The starting design is a 71-residue minibinder that lays an N-terminal loop and two helices against the C-terminal end of its target, the Ambispora protein 6649_t:CDS:1 (or possibly one domain of it).

Target: MKKFSRSWSISSTNNKNALSKTLNKSSNHESDYLDLKQVSFEKPVSWILVKQLKDEGEIAPDKLIYLNDLYGSLVIPRIYLGSRHAALDKDWLTDHNITHILTVAHNLKPAFPQEYAYKVIRIRDSPNENILEHFDSCHQFIEKALSDERSNVLIHCQAGISRSASALTAYLMKSQKMQYDKALTLVMSKRSFVCPNLGFRYQLQLYERLGCNQPKKHLQYWKFLIQLRGRALVE

Starting design: MSNLKYKDNALEKLIEIAKNYMKELADYYNELSEEEKEELKPEIQDLLRDFIAFLKFHGKAIKEQKKRKAQ

Here is the predicted structure of the unmutated complex.
């Protein structure tokens, strides 16, 4: 019992040291950012360990931005934009008082369906996917969550770059009457590598032109849908 | 001549697109007021013409691709 506990402690110390080297290294190179992104994707890092390093001052100041990008970034009060890594880490979810999870990804299942309220939008990160038809229902889910003052929302996809960022941008445009450029700029100011794919950017701009409400009530939506469906037939 | 490379299931997808688009567009039209129907009629007719052209273009191109692959 004590021997196993000590062995676990040594292993935890080695993992902490490896993570500290990655996070404590000052970097002006894109490769370090890709390494952090890849750690999030291939081998999830425990939030408890990252928080210990933060509390001990073992994280370089310029890496603190990447720490948010690895998990989830607070964009506006009570709304986080994040990766699959955040959605799978119960300690992170608990520490940030997440109660509602909006998943915008093709093949990600709710990890804790008995403990959180989920909405799942099953789309790929592709310019040919119709995200526009989902913006109103995402807004309704977020508004319902926020009606309870104790609720916080995580909006996520695989990496928190395109799909979830688009849903949050649309939410800001509708809920705060923000222009597309201003809404996307706000999201990027809080999560710096946000970059919706070009099809989703077009659909966000179309959502704005349609008054951020009931896209299917407008003939422009139906013209868009023909074009979108044509692209989906080809490789 | 089309330079598009269609997916193997493109014909099945095109048929599904046609069914779903017509149903949804009919539902949209039927929810319009009589005044809106009269005002939007020319634009809806143009949209339907564009959709028929879409079906004709892709349907033909998919069939031609299948013929080339079977040879």
């Amino acid at each position: 019992m004590k021997k196993f506990s000590r062995s676990w402690s040594i292993s935890s110390t080695n993992n902490k040291n490896a993570l500290s080297k990655t996070l404590n290294k000052s970097s002006n190179h894109e490769s370090d950012y890709l390494d952090l992104k890849q750690v999030s994707f291939e081998k999830p890092v425990s939030w408890i360990l990252v928080k210990q390093l933060k509390d001990e001052g073992e994280i370089a100041p310029d890496k603190l931005i990447y720490l948010n990008d690895l998990y989830g970034s607070l964009v506006i009060p009570r709304i986080y934009l994040g990766s699959r890594h955040a959605a799978l880490d119960k300690d992170w979810l608990t520490d940030h008082n997440i109660t509602h999870i909006l998943t915008v990804a093709h093949n990600l299942k709710p990890a804790f369906p008995q403990e959180y309220a989920y909405k799942v939008i099953r789309i790929r990160d592709s310019p040919n996917e119709n995200i526009l038809e989902h913006f109103d229902s995402c807004h309704q889910f977020i508004e319902k969550a926020l009606s309870d003052e104790r609720s916080n929302v995580l909006i996520h996809c695989q990496a928190g770059i395109s799909r979830s960022a688009s849903a949050l941008t649309a939410y800001l445009m509708k809920s705060q009457k923000m222009q597309y450029d201003k809404a996307l700029t706000l999201v990027m100011s809080k999560r710096s590598f946000v970059c919706p794919n070009l099809g989703f950017r077009y659909q966000l701009q179309l959502y704005e032109r349609l008054g951020c409400n009931q896209p299917k009530k407008h003939l422009q939506y139906w013209k868009f849908l023909i074009q979108l469906r044509g692209r989906a037939l080809v490789e | 001549m089309s330079n598009l490379k269609y997916k193997d299931n493109a014909l099945e997808k095109l048929i599904e697109i046609a069914k779903n688009y017509m149903k949804e567009l009919a539902d949209y039209y039927n929810e319009l007021s009589e005044e809106e129907k009269e005002e939007l009629k020319p634009e809806i007719q143009d949209l339907l013409r564009d959709f028929i052209a879409f079906l004709k273009f892709h349907g033909k191109a998919i069939k031609e691709q299948k013929k080339r692959k079977a040879q």

All structures and binding effects here are computed, not measured, and may be mistaken.

Residues numbered above 200 belong to the target, and all others mentioned belong to the binder. The binder's loop runs along target residues Ala232 to Glu235, held by backbone hydrogen bonds. On helix 1, Tyr21, Glu24, Leu25 and Tyr28 surround the target's Trp222. On helix 2, Leu47 also meets Trp222, while Phe51 and Phe54 cover Ile226. Each round alters the working design, the best so far, and its changes carry forward only if they improve on it.

## Round 1

Problem: What happens with A10Y and I44V?

Solution: The variant underperforms badly in silico and is discarded. Ala10 and Ile44 only graze the target's Leu233 and Leu219, respectively, yet the variant cannot be placed reliably. Tyrosine may be too bulky at position 10.

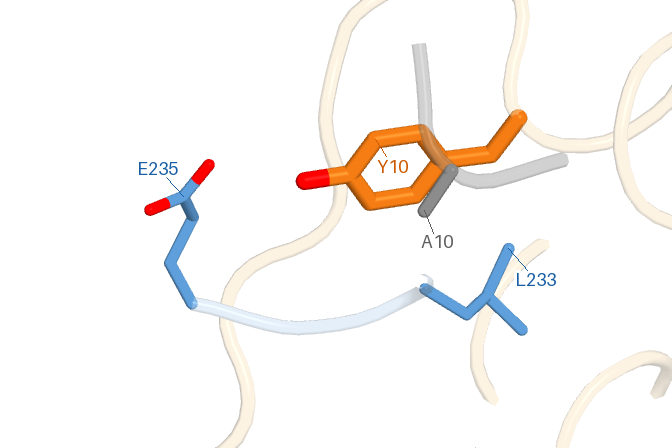
A10Y near target Leu233 and Glu235, with the old side chain gray, the new one orange and target residues blue. Throughout, dashed lines are the polar contacts of just the one model drawn; the discussion ignores those that don't recur across predictions.

## Round 2

Problem: How do Y21R and L25Y fare?

Solution: They are predicted to impair binding severely and are dropped. Tyr21 hydrogen-bonds to Trp222's backbone and lies against Leu225 and Ile226, while Leu25 touches Trp222. No dependable arrangement emerges afterward, perhaps because this hydrophobic patch resists added charge or bulk.

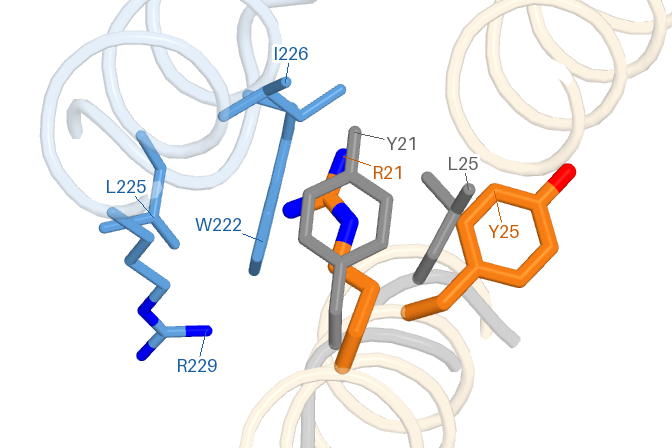
Y21R and L25Y beside target Trp222, Leu225, Ile226 and Arg229.

## Round 3

Problem: What follows from E31N and F54V?

Solution: The pair is predicted to destabilize the complex, so the working design stays. Asn31 loses Glu31's salt bridge to Lys217, and the smaller Val54 keeps Ile226 but no longer reaches Arg229 or Gly230. A new bridge from Glu24 to Arg229 apparently cannot compensate.

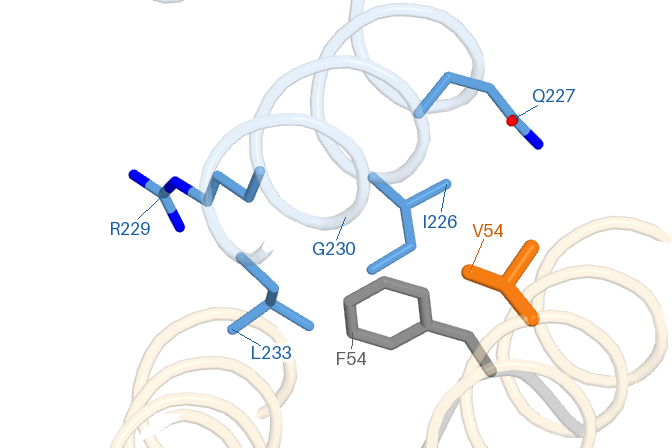
F54V with target Ile226, Arg229 and Gly230.

## Round 4

Problem: What do Y6A, K7R and I17M do together?

Solution: They underperform by a wide margin in silico and are set aside. Tyr6 and Lys7 normally lie along Leu233 and Val234, and Ile17 spans Arg229 and Leu233. The variant's placement is uncertain; losing the tyrosine ring is one plausible cause.

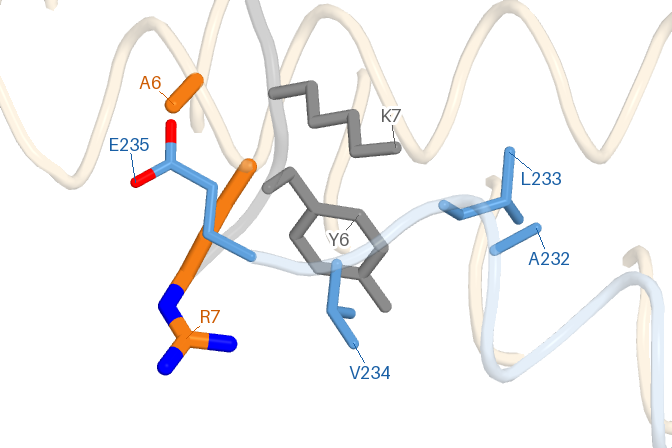
K7R and Y6A, laid onto the earlier design's pose, beside target Ala232 to Glu235.

## Round 5

Problem: How does the design respond to L40F and F51E?

Solution: A large destabilization is predicted, and neither is kept. Leu40 only skims Leu219, whereas Phe51 rests on Ile226. The variant finds no convincing fit, possibly because burying a carboxylate against isoleucine is costly.

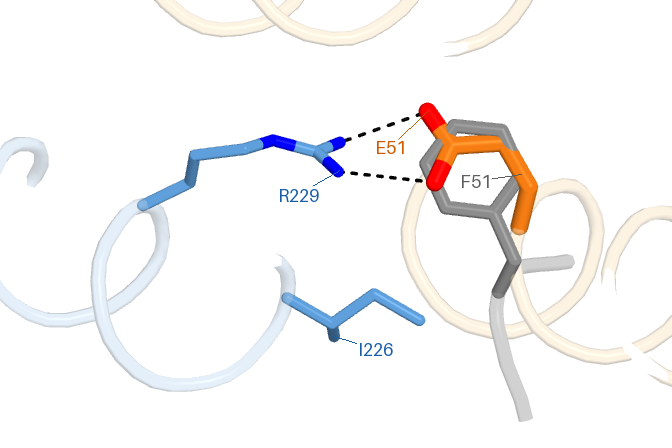
F51E near target Ile226 and Arg229.

## Round 6

Problem: What is the effect of Y6F with I17V?

Solution: They are predicted to impair binding and are dropped. Phe6 preserves the contacts with Leu233 and Val234, but the shorter Val17 loses Leu233. The binder's Asp8 also comes close to Glu235, where like charges may repel.

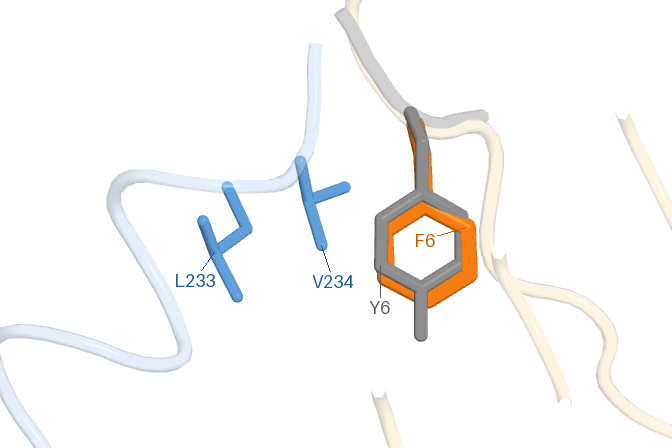
Y6F beside target Leu233 and Val234.

## Round 7

Problem: Where do A10Y, E24Q and L40E lead?

Solution: This variant greatly underperforms in silico and is discarded. Of the original residues, only Glu24 makes substantial contact, with Trp222, and the new interface cannot be modelled reliably. A10Y also appears in round 1, which makes it a suspect without isolating it.

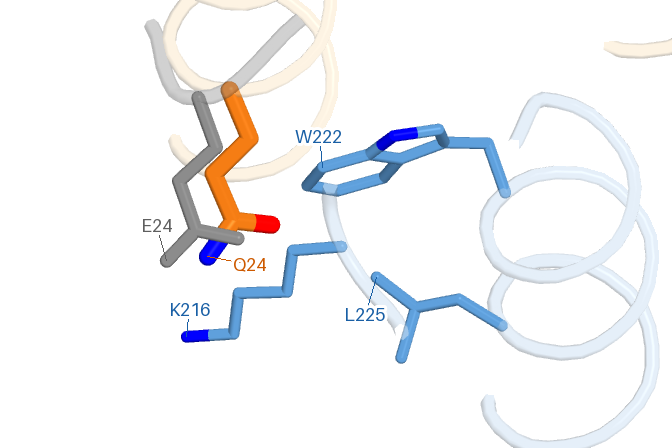
E24Q with target Lys216, Trp222 and Leu225.

## Round 8

Problem: What happens with K13Q and D50Q?

Solution: They are predicted to improve binding, and both enter the working design. Lys13 brushes Leu233, and Gln13 brushes Ala232 as well. Asp50 has no lasting contact, while Gln50 just reaches Lys223. Such faint contacts do not explain the gain well.

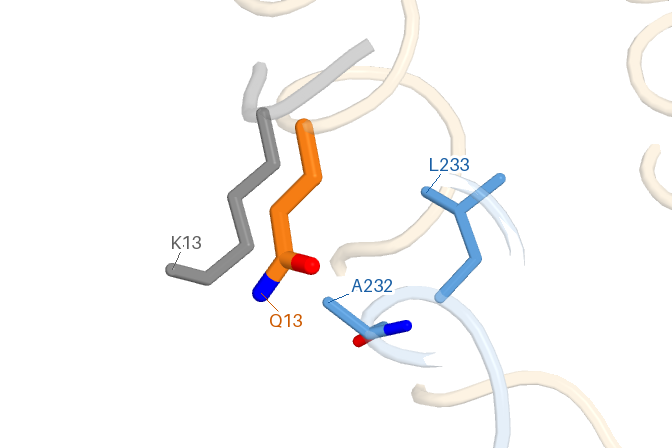
K13Q near target Ala232 and Leu233.

## Round 9

Problem: How do I17V, L47F and F54A fare?

Solution: They are predicted to destabilize the complex greatly and are rejected. Ile17 meets Arg229 and Leu233, Leu47 meets Trp222 and Lys223, and Phe54 covers Ile226. With no trustworthy placement afterward, cavities at 17 and 54 or crowding at 47 are only possibilities.

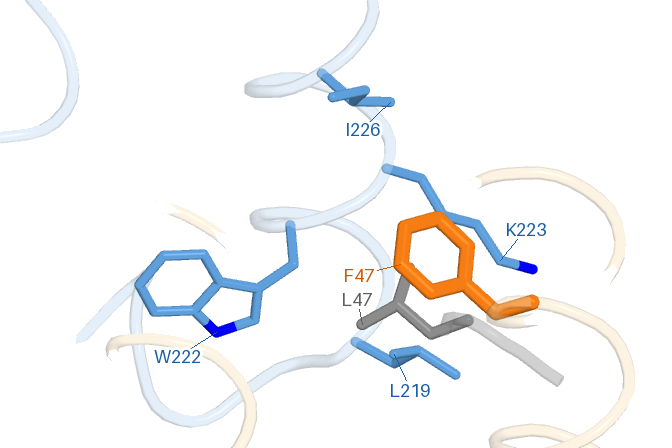
L47F among target Leu219, Trp222, Lys223 and Ile226.

## Round 10

Problem: What comes of K7A and L14F?

Solution: The pair underperforms in silico and is not kept. Lys7 hydrogen-bonds to the backbone of Ala232 and Leu233, whereas Ala7 makes only a backbone hydrogen bond to Glu235. Phe14 maintains leucine's contact with Leu233, so the loop change seems the likelier cause.

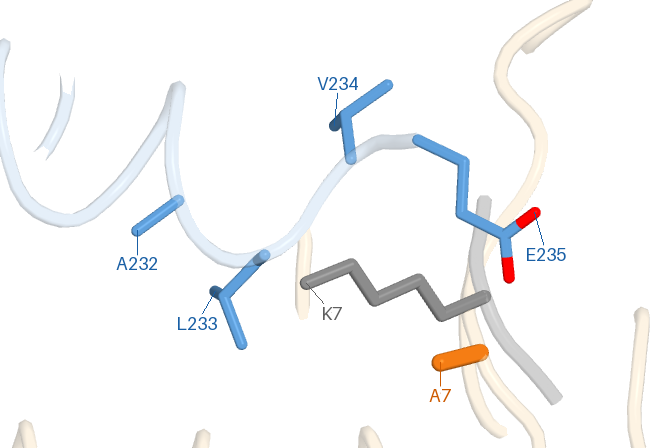
K7A along target Ala232 to Glu235.

## Round 11

Problem: What do K7E and Q13N do?

Solution: Impaired binding is predicted, and the working design stands. Glu7 gives up Lys7's hydrogen bonds and touches only Glu235, whose negative charge may repel it. Asn13 stays marginally against Leu233 but slips away from Ala232.

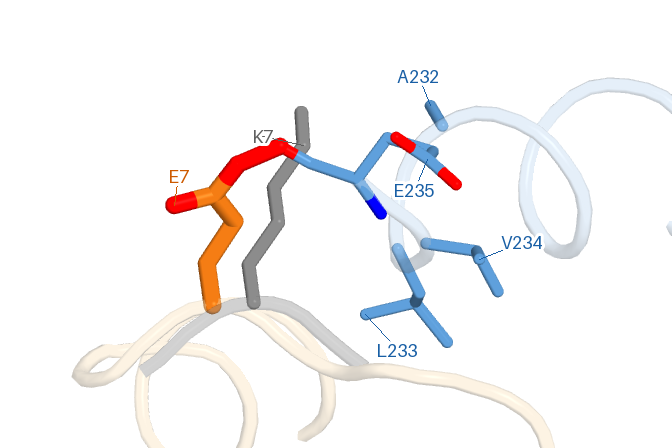
K7E along target Ala232 to Glu235.

## Round 12

Problem: How does the design respond to L14F and Y21M?

Solution: The variant outperforms the working design in silico and replaces it. Phe14 still meets Leu233. Met21 surrenders tyrosine's hydrogen bond and contact with Trp222, keeps Leu225 and Ile226, and adds Arg229. Salt bridges form from Glu24 to Arg229 and from Asp46 to Lys223, suggesting that flexible methionine may help the helices settle.

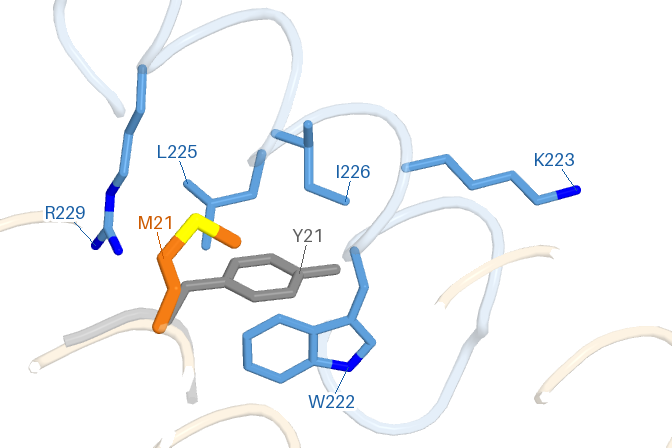
Y21M with target Trp222, Leu225, Ile226 and Arg229.

## Round 13

Problem: What follows from K7P, L47E and Q50Y?

Solution: They are predicted to impair binding drastically and are discarded, with no credible arrangement found. Proline lacks the backbone NH available to Lys7 beside Leu233. Glutamate puts charge where Leu47 nestles against Leu219 and Trp222, and tyrosine adds bulk where Gln50 meets Lys223. Any of these could contribute.

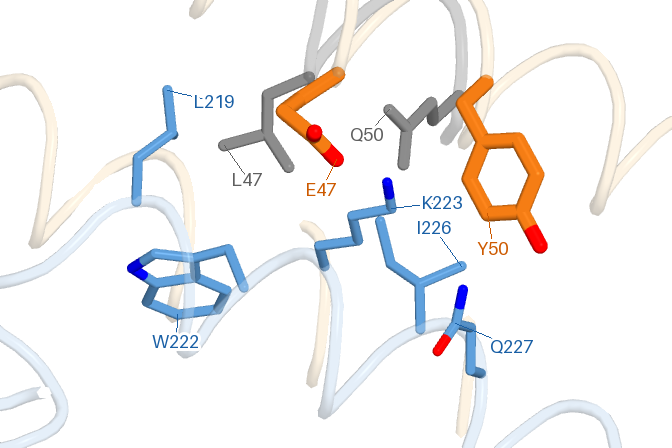
L47E and Q50Y near target Leu219, Trp222 and Lys223.

## Round 14

Problem: What is the effect of L25I with I44L?

Solution: Predicted binding is essentially unchanged, so neither carries forward. Ile25 touches Trp222 as leucine does, and Leu44 sits more fully against Leu219. Elsewhere, Lys5 gains a salt bridge to Glu235 while Glu24 loses its bridge to Arg229, so gains and losses may cancel.

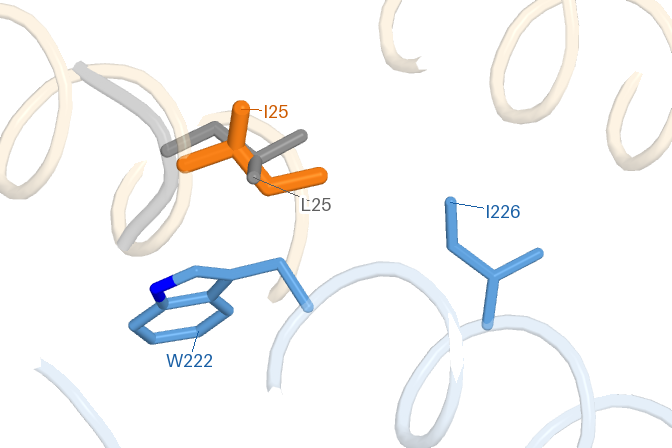
L25I beside target Trp222 and Ile226.

## Round 15

Problem: Where do M22P, L40K and P42E lead?

Solution: They are predicted to stabilize the complex, and all join the working design. None of the new residues contacts the target steadily, and Leu40's light touch on Leu219 disappears. The effect is probably indirect: relocating a proline may adjust the helices, and Tyr28 now reaches His218 and hydrogen-bonds to Leu219's backbone.

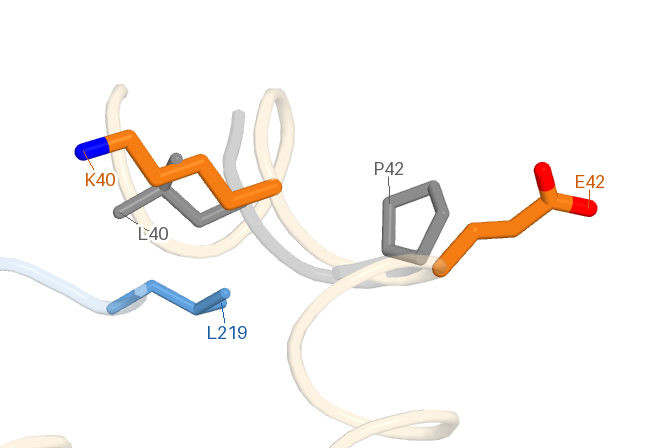
L40K and P42E with target Leu219.

## Round 16

Problem: How do K5R, F14L and E24W fare?

Solution: They underperform heavily in silico and are dropped. Arg5 keeps only the backbone hydrogen bond to Glu235, and Leu14 scarcely reaches Leu233. Trp24 still meets Trp222 but cannot form glutamate's salt bridge with Arg229, and Tyr28 loses its hydrogen bond to Leu219. These losses probably add up.

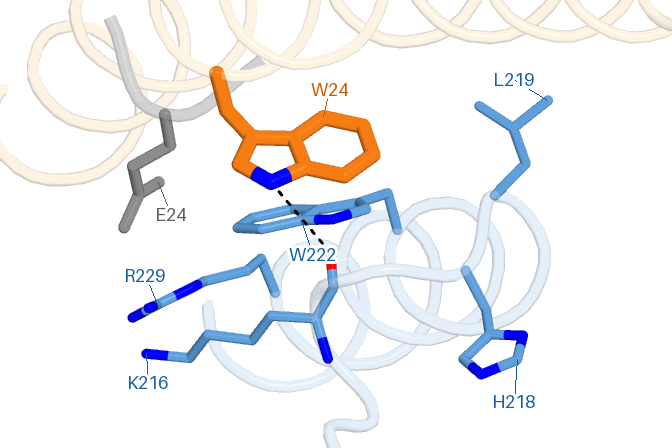
E24W among target His218, Leu219, Trp222 and Arg229.

## Round 17

Problem: What comes of K5H, M21Q and Y28I?

Solution: The set is predicted to destabilize the complex and is not adopted. His5 preserves the contacts with Glu235. Gln21 hydrogen-bonds to Arg229 but leaves Leu225 and Ile226, while Ile28 keeps only Trp222, losing Lys217 through Leu219. Reduced hydrophobic coverage is a likely explanation.

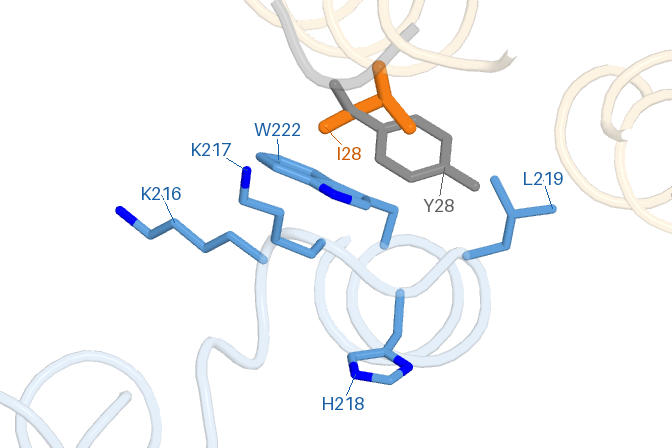
Y28I with target Lys217, His218, Leu219 and Trp222.

## The final design

The best design overall comes from round 15. It carries K13Q, L14F, Y21M, M22P, L40K, P42E and D50Q, and far outperforms the start in silico.

Final design: MSNLKYKDNALEQFIEIAKNMPKELADYYNELSEEEKEEKKEEIQDLLRQFIAFLKFHGKAIKEQKKRKAQ

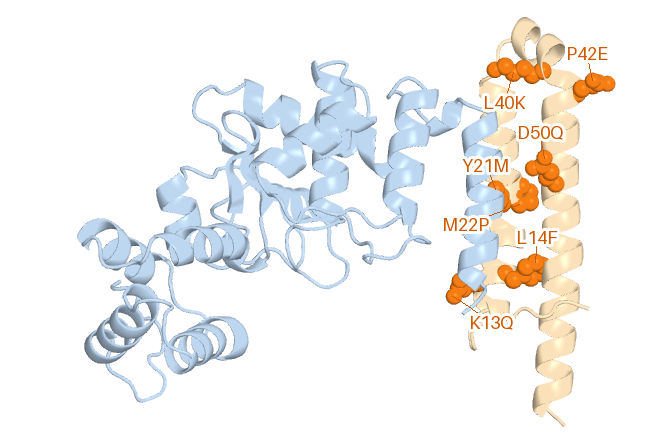
The whole final complex, with the target pale blue, the binder pale orange and side chains that differ from the start as orange spheres.

## What this target wants

The predictions favor a hydrophobic face against the target's Leu219, Trp222, Leu225 and Ile226. It uses flexible, nonpolar Met21, aliphatic side chains at 25 and 47, and aromatic rings at 28, 51 and 54. At the edge, Glu24 pairs with the target's Arg229. Tyr6 and Lys7 hold the target's tail, with Phe14 against Leu233.

Because changes always come in groups, individual preferences remain inferences. The predictions argue against charge at 21, 47 or 51, smaller side chains at 6, 17, 28 or 54, tyrosine at 10, and replacing Lys7 or Glu24. They also favor some changes with little direct contact, including the glutamines at 13 and 50 and the combination of Pro22, Lys40 and Glu42.